A cysteine flanked by two glycines marks the loop at the centre of this site on the putative Se/S carrier protein-like domain-containing protein from Anaerococcus. The binder was an antibody Fv, numbered sequentially along each chain. All structures and outcomes here came from prediction, not from measurement.

Target: MKLVAGFDTTNDALLMENFCKNKKINGELIPVPEEFGAGCGLAFRFDDENFEKIKKILNDENISYKILKILDI

Starting design: VH: QVQLVQSGAEVKKPGASVKVSCKASGYTFTSFWINWVRQAPRQGLEWMGMISFEDGTTRYAQKFKDRVTMTRDTSTSTVYMELSSLRSEDTAVYYCARLNVVTKNGETIAYWGQGTLVTVSS VL: DIVMTQTPLSLSVTPGQPASISCRSSESYNQRIAMLLIYWYLHKPGQPPQLLIYLLSKRASGVPDRFSGSGSGTDFTLKISRVEAEDVGVYYCMQRVQLPLTFGGGTKVEIK

Folding the sequences together gives this model.
């Protein structure tokens, strides 16, 4: 199971990737999984399994995303 | 295994409507979307829209938004695409598809129904 | 809507020879977006479309290594290093950058 972020725009997806690199949060951009039905074709998969820690960091830093889901990928 | 099985071929007159079904099976979670893609004879592939199986939310291509309605019935695991005000250029094979299933290995898989021929003729 | 323009419209190839199919998008993408959102399909008559290439250059499961994808900016290419009889059909590029999903007009590959 992995935490995955979906976005409104490809720019927001790229910003997430840069944020995670700067904070040394493991993850990568992936094609948006079908579960999202999003207008943006990019998603970000977090490889860190501490989902609550990741969610807190994203909220504390006000990083833009549309939706978070836990997916079996 | 994931499978999408569509209803049979239809012959319609101009001005009528057609409703194509797509029965999904082999899924574990209901959070998938069903896309509809068509191909007219001697034409390319054309995306028409998609519907969330989980909550019925729809996204339609602008070209079709005034004539297409997609619905789903969770009790029968079936999605429907209805196209109204049919014209001869709507003659096509209509496909339902799950286009971007991402596996644990990071691979992308697409699952397609077998296709439904809709013929619109006078 | 993003327009995907394919060339050539058709291609007649001697078995064992290479084939190259071009796809041009109406919008330019940086390499990272292109790498993630450009797909190729093969559509054979009587069958559903078959995913060949996802993420610009990655082969779908079961797709032979004679197929390769590449590109940048607005220009994307599918290459078949040695065309075989089973490769006959219509090839489509597709973008998933934004909705509506749009396909190229198709390139018919046939054996001469």
């Amino acid at each position: 199971m992995k935490l995955v972020a979906g976005f409104d725009t490809t720019n927001d997806a790229l910003l997430m990737e840069n944020f995670c690199k700067n904070k040394k949060i493991n993850g990568e951009l992936i094609p948006v999984p079908e579960e999202f039905g999003a207008g943006c074709g990019l998603a970000f998969r977090f490889d860190d399994e501490n989902f609550e820690k990741i969610k807190k960091i994203l909220n504390d830093e006000n990083i833009s995303y549309k939706i978070l889901k836990i997916l079996d990928i | 295994q994931v499978q999408l099985v569509q209803s049979g071929a239809e012959v319609k007159k101009p001005g009528a409507s057609v409703k194509v079904s797509c029965k999904a099976s082999g899924y574990t979670f209901t959070s998938f979307w069903i896309n509809w893609v068509r191909q007219a004879p001697r034409q390319g592939l054309e995306w028409m829209g998609m519907i969330s199986f989980e909550d019925g939310t729809t996204r339609y291509a602008q070209k079709f938004k005034d004539r297409v309605t997609m619905t789903r019935d969770t009790s029968t695991s079936t999605v429907y695409m209805e196209l109204s005000s049919l014209r001869s250029e709507d003659t096509a094979v209509y496909y339902c598809a799950r286009l971007n299933v991402v596996t644990k290995n990071g691979e992308t898989i697409a699952y397609w129904g077998q296709g439904t021929l809709v013929t619109v003729s006078s | 809507d993003i327009v995907m323009t394919q060339t050539p419209l058709s291609l007649s190839v001697t078995p064992g020879q290479p084939a190259s199919i071009s796809c041009r998008s109406s919008e330019s993408y940086n390499q990272r977006i292109a790498m993630l959102l450009i797909y190729w399909y093969l559509h054979k008559p009587g069958q559903p479309p078959q995913l060949l290439i996802y993420l610009l250059s990655k082969r779908a499961s079961g797709v032979p290594d004679r197929f390769s994808g590449s590109g940048s900016g607005t220009d994307f290419t599918l290459k078949i290093s040695r065309v075989e009889a089973e490769d006959v059909g219509v090839y489509y590029c597709m973008q998933r950058v934004q909705l509506p999903l749009t396909f190229g007009g198709g390139t018919k590959v046939e054996i001469k």

Initially, the heavy chain lay mainly along the target loop from V32 to G37. The light chain covered the target's G39 and G41, either side of C40, and a hydrophobic patch formed by L14, L29, P31 and L42.

## Round 1: light N30D

Light N30, in CDR-L1, only grazed target L14 before the swap N30D. The modelled interface improved greatly, and this variant became the parent sequence. The aspartate made no stable contact, but heavy R59 gained a salt bridge to target D8, and light R96 a hydrogen bond to the target's A38 backbone. The benefit was probably indirect.

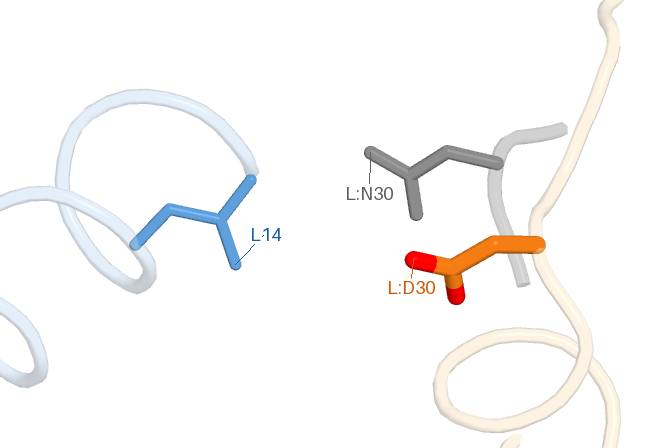
Light N30D is shown beside target L14, with the old side chain gray, the new one orange and the target blue. In every panel, a dashed line is a polar contact in that particular model; some don't hold up in repeat predictions, and the text doesn't count them.

## Round 2: heavy W33Y, light I38L and L99Y

Heavy W33, in CDR-H1, had hydrogen-bonded to the target's E35 backbone and rested against F36 and G37. Light L99, in CDR-L3, met target G39, while light I38 had no partner. With the three swaps, the modelled interface deteriorated sharply. Light Y99 added contact with target A38, but heavy Y33 lacked the hydrogen bond, and heavy R59 lost its salt bridge. No single swap could be blamed.

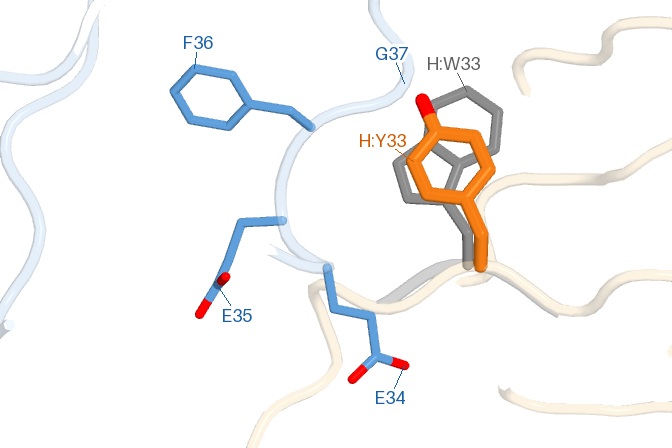
Heavy W33Y is shown with target E34 to G37.

## Round 3: light I33P

Proline replaced light I33, which lay against L14 on a target helix. A large deterioration followed. Although proline touched target T10 and L14, the pose shifted, costing heavy W33 its hydrogen bond and heavy R59 its salt bridge. This version of CDR-L1 may have accommodated proline's restricted backbone poorly.

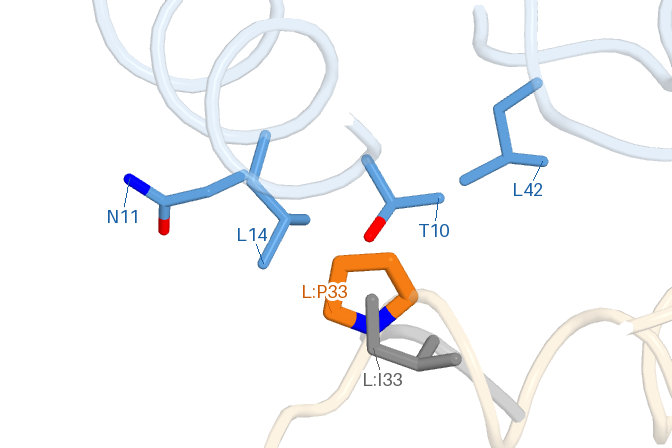
Light I33P appears with target T10, N11, L14 and L42, the old binder overlaid on the new pose.

## Round 4: heavy K104R

Heavy K104, in CDR-H3, brushed target D72 and was swapped for arginine. The modelled interface was essentially unchanged, so the parent sequence stayed. Arginine formed a salt bridge with D72, but such a pair may gain little if water competes for both charges.

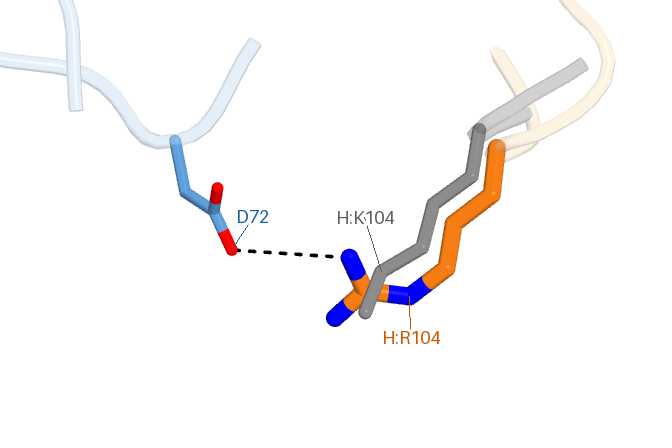
Heavy K104R is shown with target D72.

## Round 5: heavy W33Y and I109K, light L99Y

Heavy W33 and light L99, which held the target loop between E35 and G39, again became tyrosines, and the non-contacting heavy I109 became lysine. The modelled interface deteriorated severely. Both tyrosines hydrogen-bonded to the loop backbone, yet heavy R59 lost its bonds to target D8 and G37. The new bonds apparently failed to compensate, though individual effects remained unresolved.

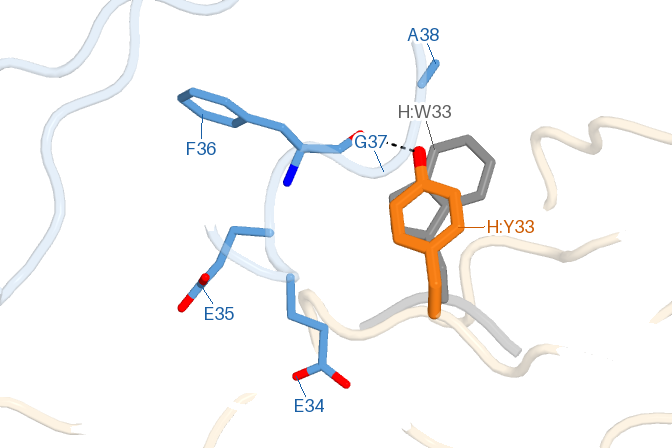
Heavy W33Y is shown with target E34 to A38.

## Round 6: heavy R59Y

Heavy R59, in CDR-H2, linked target D8 and the G37 backbone. With tyrosine there, the modelled interface deteriorated greatly. The ring merely leaned on target A38, suggesting that a neutral aromatic could not replace arginine's charge and multiple hydrogen-bond donors.

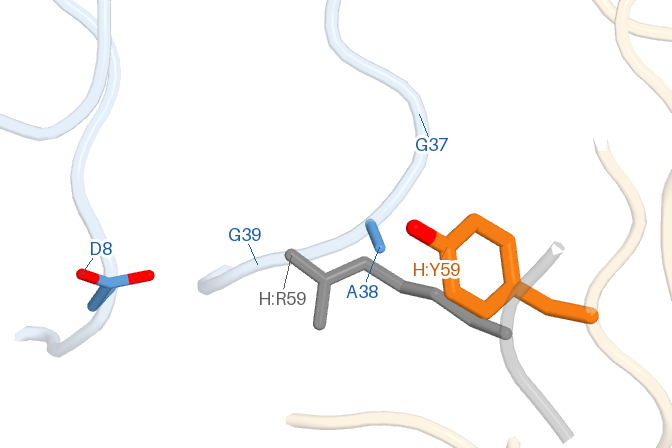
Heavy R59Y is shown with target D8 and G37 to G39.

## Round 7: heavy K104R, light Y29F and L37P

Light L37, in CDR-L1, sat against target G41 and L42, whereas light Y29 had no lasting contact and heavy K104 scarcely reached target D72. Together the swaps improved the modelled interface, and all three entered the parent sequence. Light P37 kept leucine's partners, while the other two new residues had none. Light M35 now met target L29 as light L36 withdrew from target P31 and L42, suggesting a rearranged CDR-L1.

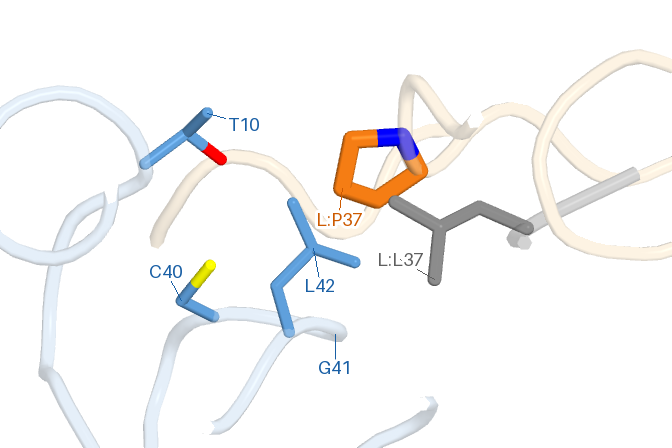
Light L37P is shown with target T10, C40, G41 and L42.

## Round 8: light I33P, A34D and M35S

Of these consecutive residues, light I33 touched target L14, light A34 was free, and light M35 covered target L29 and L42. Swapping all three brought a steep deterioration. Neither proline nor aspartate engaged the target, and serine barely reached the leucines. Lost hydrophobic cover was a plausible cause.

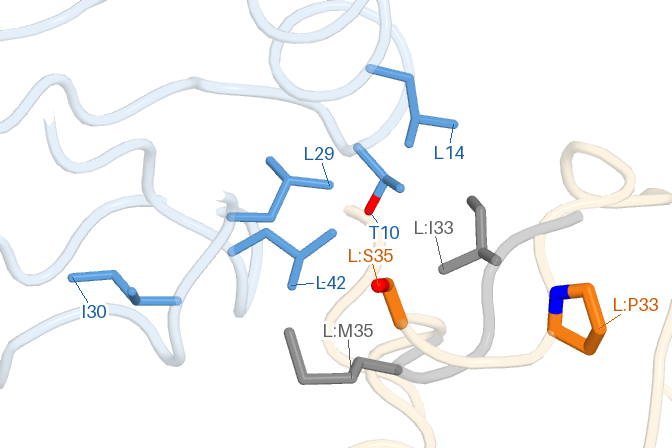
Light M35S and I33P appear with target T10, L14, L29, I30 and L42.

## Round 9: light M35S

Light M35, lying across the target's strand residues L29 and L42, was now swapped alone. This sufficed for the modelled interface to deteriorate markedly. Serine only skimmed L42, and heavy W33 and R59 also lost contacts. A short polar side chain seemed unable to fill the space that methionine occupied.

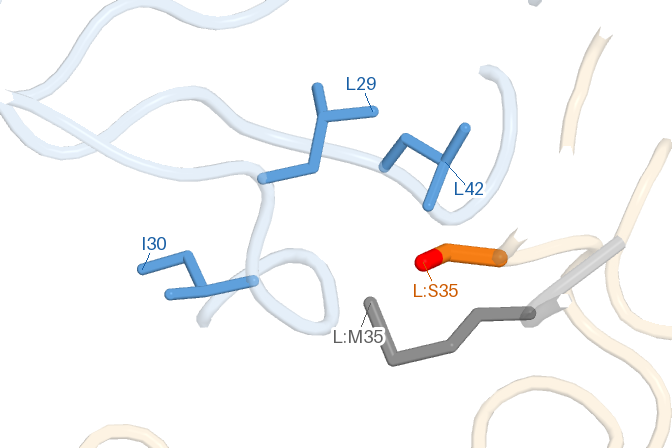
Light M35S is shown with target L29, I30 and L42.

## Round 10: light P37L

Light P37, against target G41 and L42, reverted to leucine. The modelled interface deteriorated sharply. Leucine touched the same residues, but light M35 left both target leucines and heavy R59 lost target D8. Proline therefore mattered in this background, probably by shaping the loop that presented methionine.

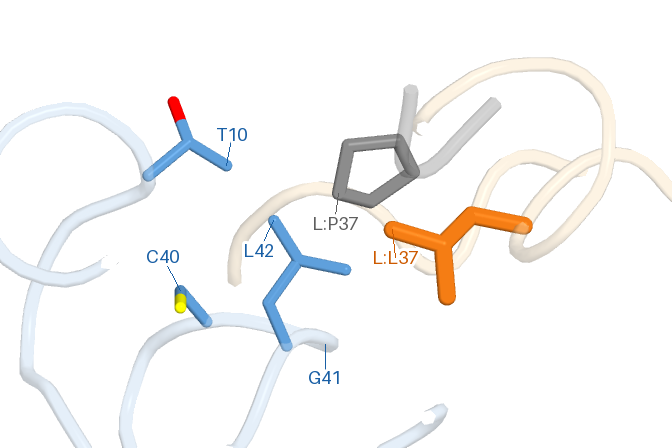
Light P37L is shown with target T10, C40, G41 and L42.

## Round 11: light I38L

Light I38, without a regular target partner, became leucine. The modelled interface held level, and the swap was not retained. Leucine also made no contact, consistent with a conservative change outside the interface.

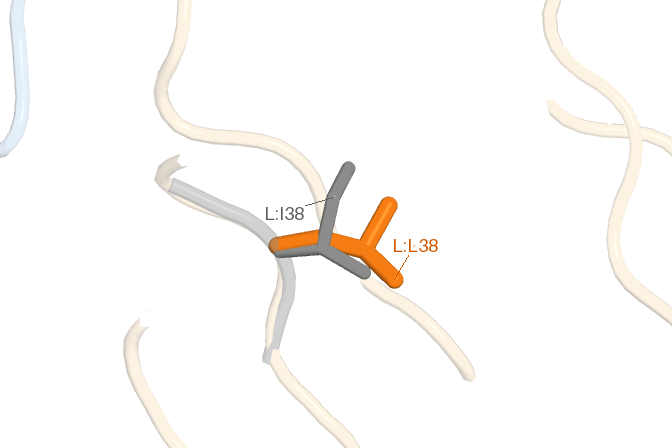
Light I38L is shown with no target residue close enough to draw.

## Round 12: heavy E54D and T108A, light M35S

Neither heavy E54 in CDR-H2 nor heavy T108 in CDR-H3 had steady contacts, while light M35 covered target L29 and L42. Under the combined swaps, the modelled interface deteriorated heavily. The pose moved, with heavy A108 meeting target P31 and light S35 retaining only target L29. Given round 9, the serine could have been sufficient cause.

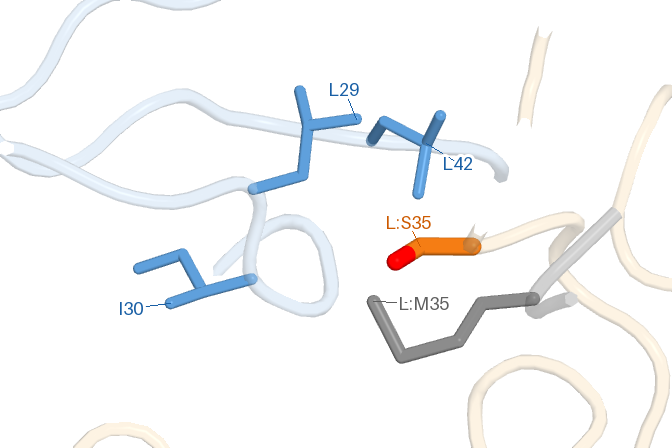
Light M35S appears beside target L29, I30 and L42.

## Round 13: heavy N100R and V101Y, light D30I

In CDR-H3, heavy N100 hydrogen-bonded to the target's V32 backbone and touched E34, which heavy V101 grazed. Light D30 by now rested on target L14. Deterioration was again large. Light I30 kept that contact and heavy Y101 remained marginal, but heavy R100 lost the hydrogen bond. Arginine may have been too long, although removing the aspartate could also have contributed.

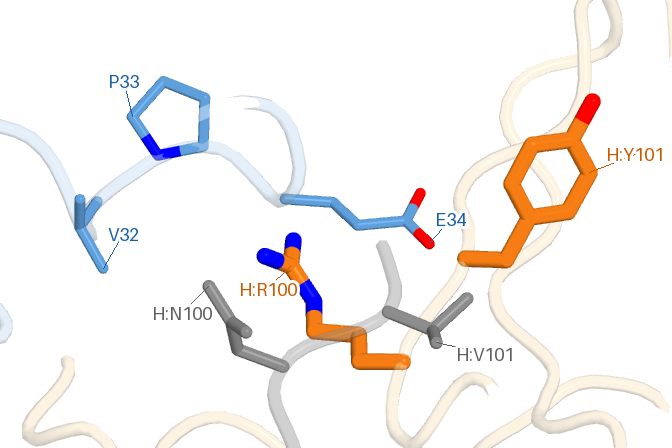
Heavy N100R and V101Y are shown with target V32, P33 and E34.

## Round 14: light I33P

Light I33, still against target L14, became proline in the parent sequence from round 7. The modelled interface changed little, and isoleucine was kept. Proline made no lasting contact, but the other interactions survived. The contrast with round 3 suggested that tolerance depended on the surrounding loop.

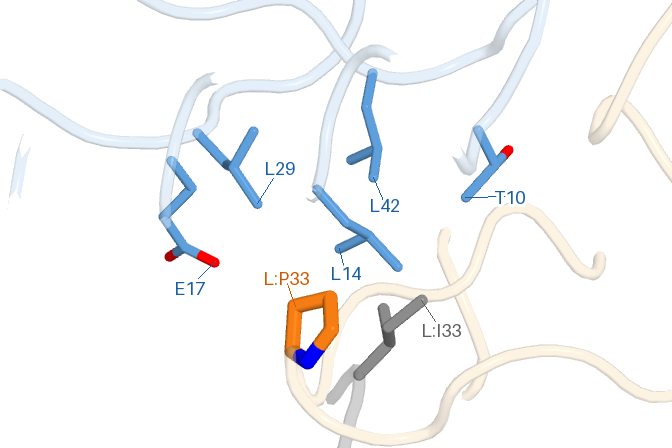
Light I33P is shown with target T10, L14, E17, L29 and L42.

## Round 15: heavy R59E

Heavy R59 bonded to target D8 and G37 but lay near the target's positively charged K66. When its charge was reversed, the modelled interface deteriorated greatly. Glutamate paired with K66 and lost both earlier bonds, implying that those mattered more than relieving the repulsion.

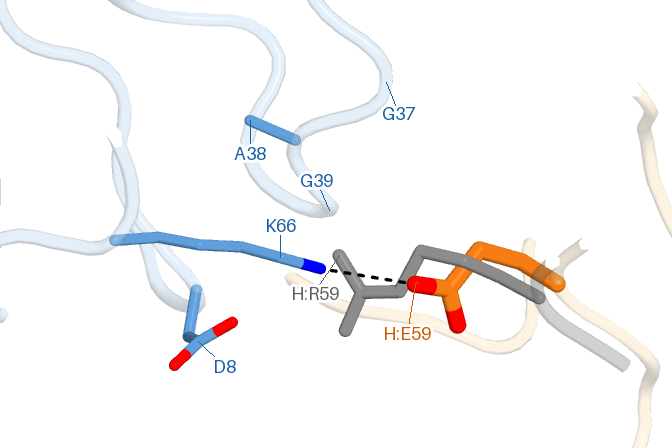
Heavy R59E is shown with target D8, G37 to G39 and K66.

## What the predictions favored

The best design came from round 7, carrying heavy K104R and light Y29F, N30D and L37P. Its interface was confidently predicted and greatly improved over the start.

Final design: VH: QVQLVQSGAEVKKPGASVKVSCKASGYTFTSFWINWVRQAPRQGLEWMGMISFEDGTTRYAQKFKDRVTMTRDTSTSTVYMELSSLRSEDTAVYYCARLNVVTRNGETIAYWGQGTLVTVSS VL: DIVMTQTPLSLSVTPGQPASISCRSSESFDQRIAMLPIYWYLHKPGQPPQLLIYLLSKRASGVPDRFSGSGSGTDFTLKISRVEAEDVGVYYCMQRVQLPLTFGGGTKVEIK

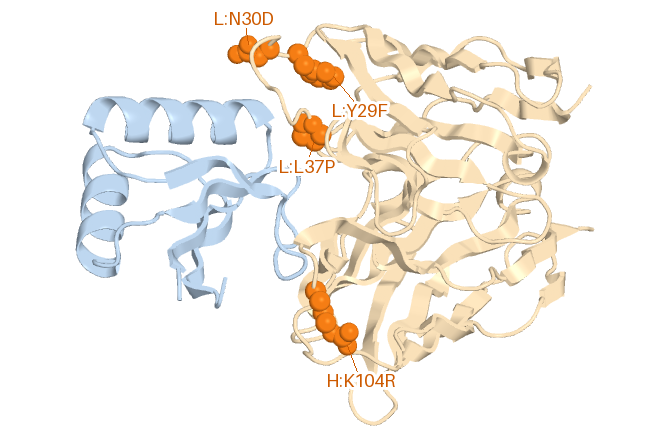
The final complex shows the target in pale blue, the binder in pale orange and the changed side chains as orange spheres.

Along the target's glycine-rich loop, the predictions favored backbone hydrogen bonding, notably from an arginine at heavy 59 that also paired with target D8. Heavy W33, heavy N100 and light R96 added backbone bonds, and heavy R98 paired with target E34, though none of these four was tested alone.

Over target L29 and L42, the predictions favored a long hydrophobic methionine at light 35, supported by proline at light 37. Aspartate was preferred to asparagine at light 30. They disfavored serine at light 35, tyrosine or glutamate at heavy 59, and combinations placing tyrosines at heavy 33 and light 99. An added salt bridge to target D72 brought no evident predicted gain.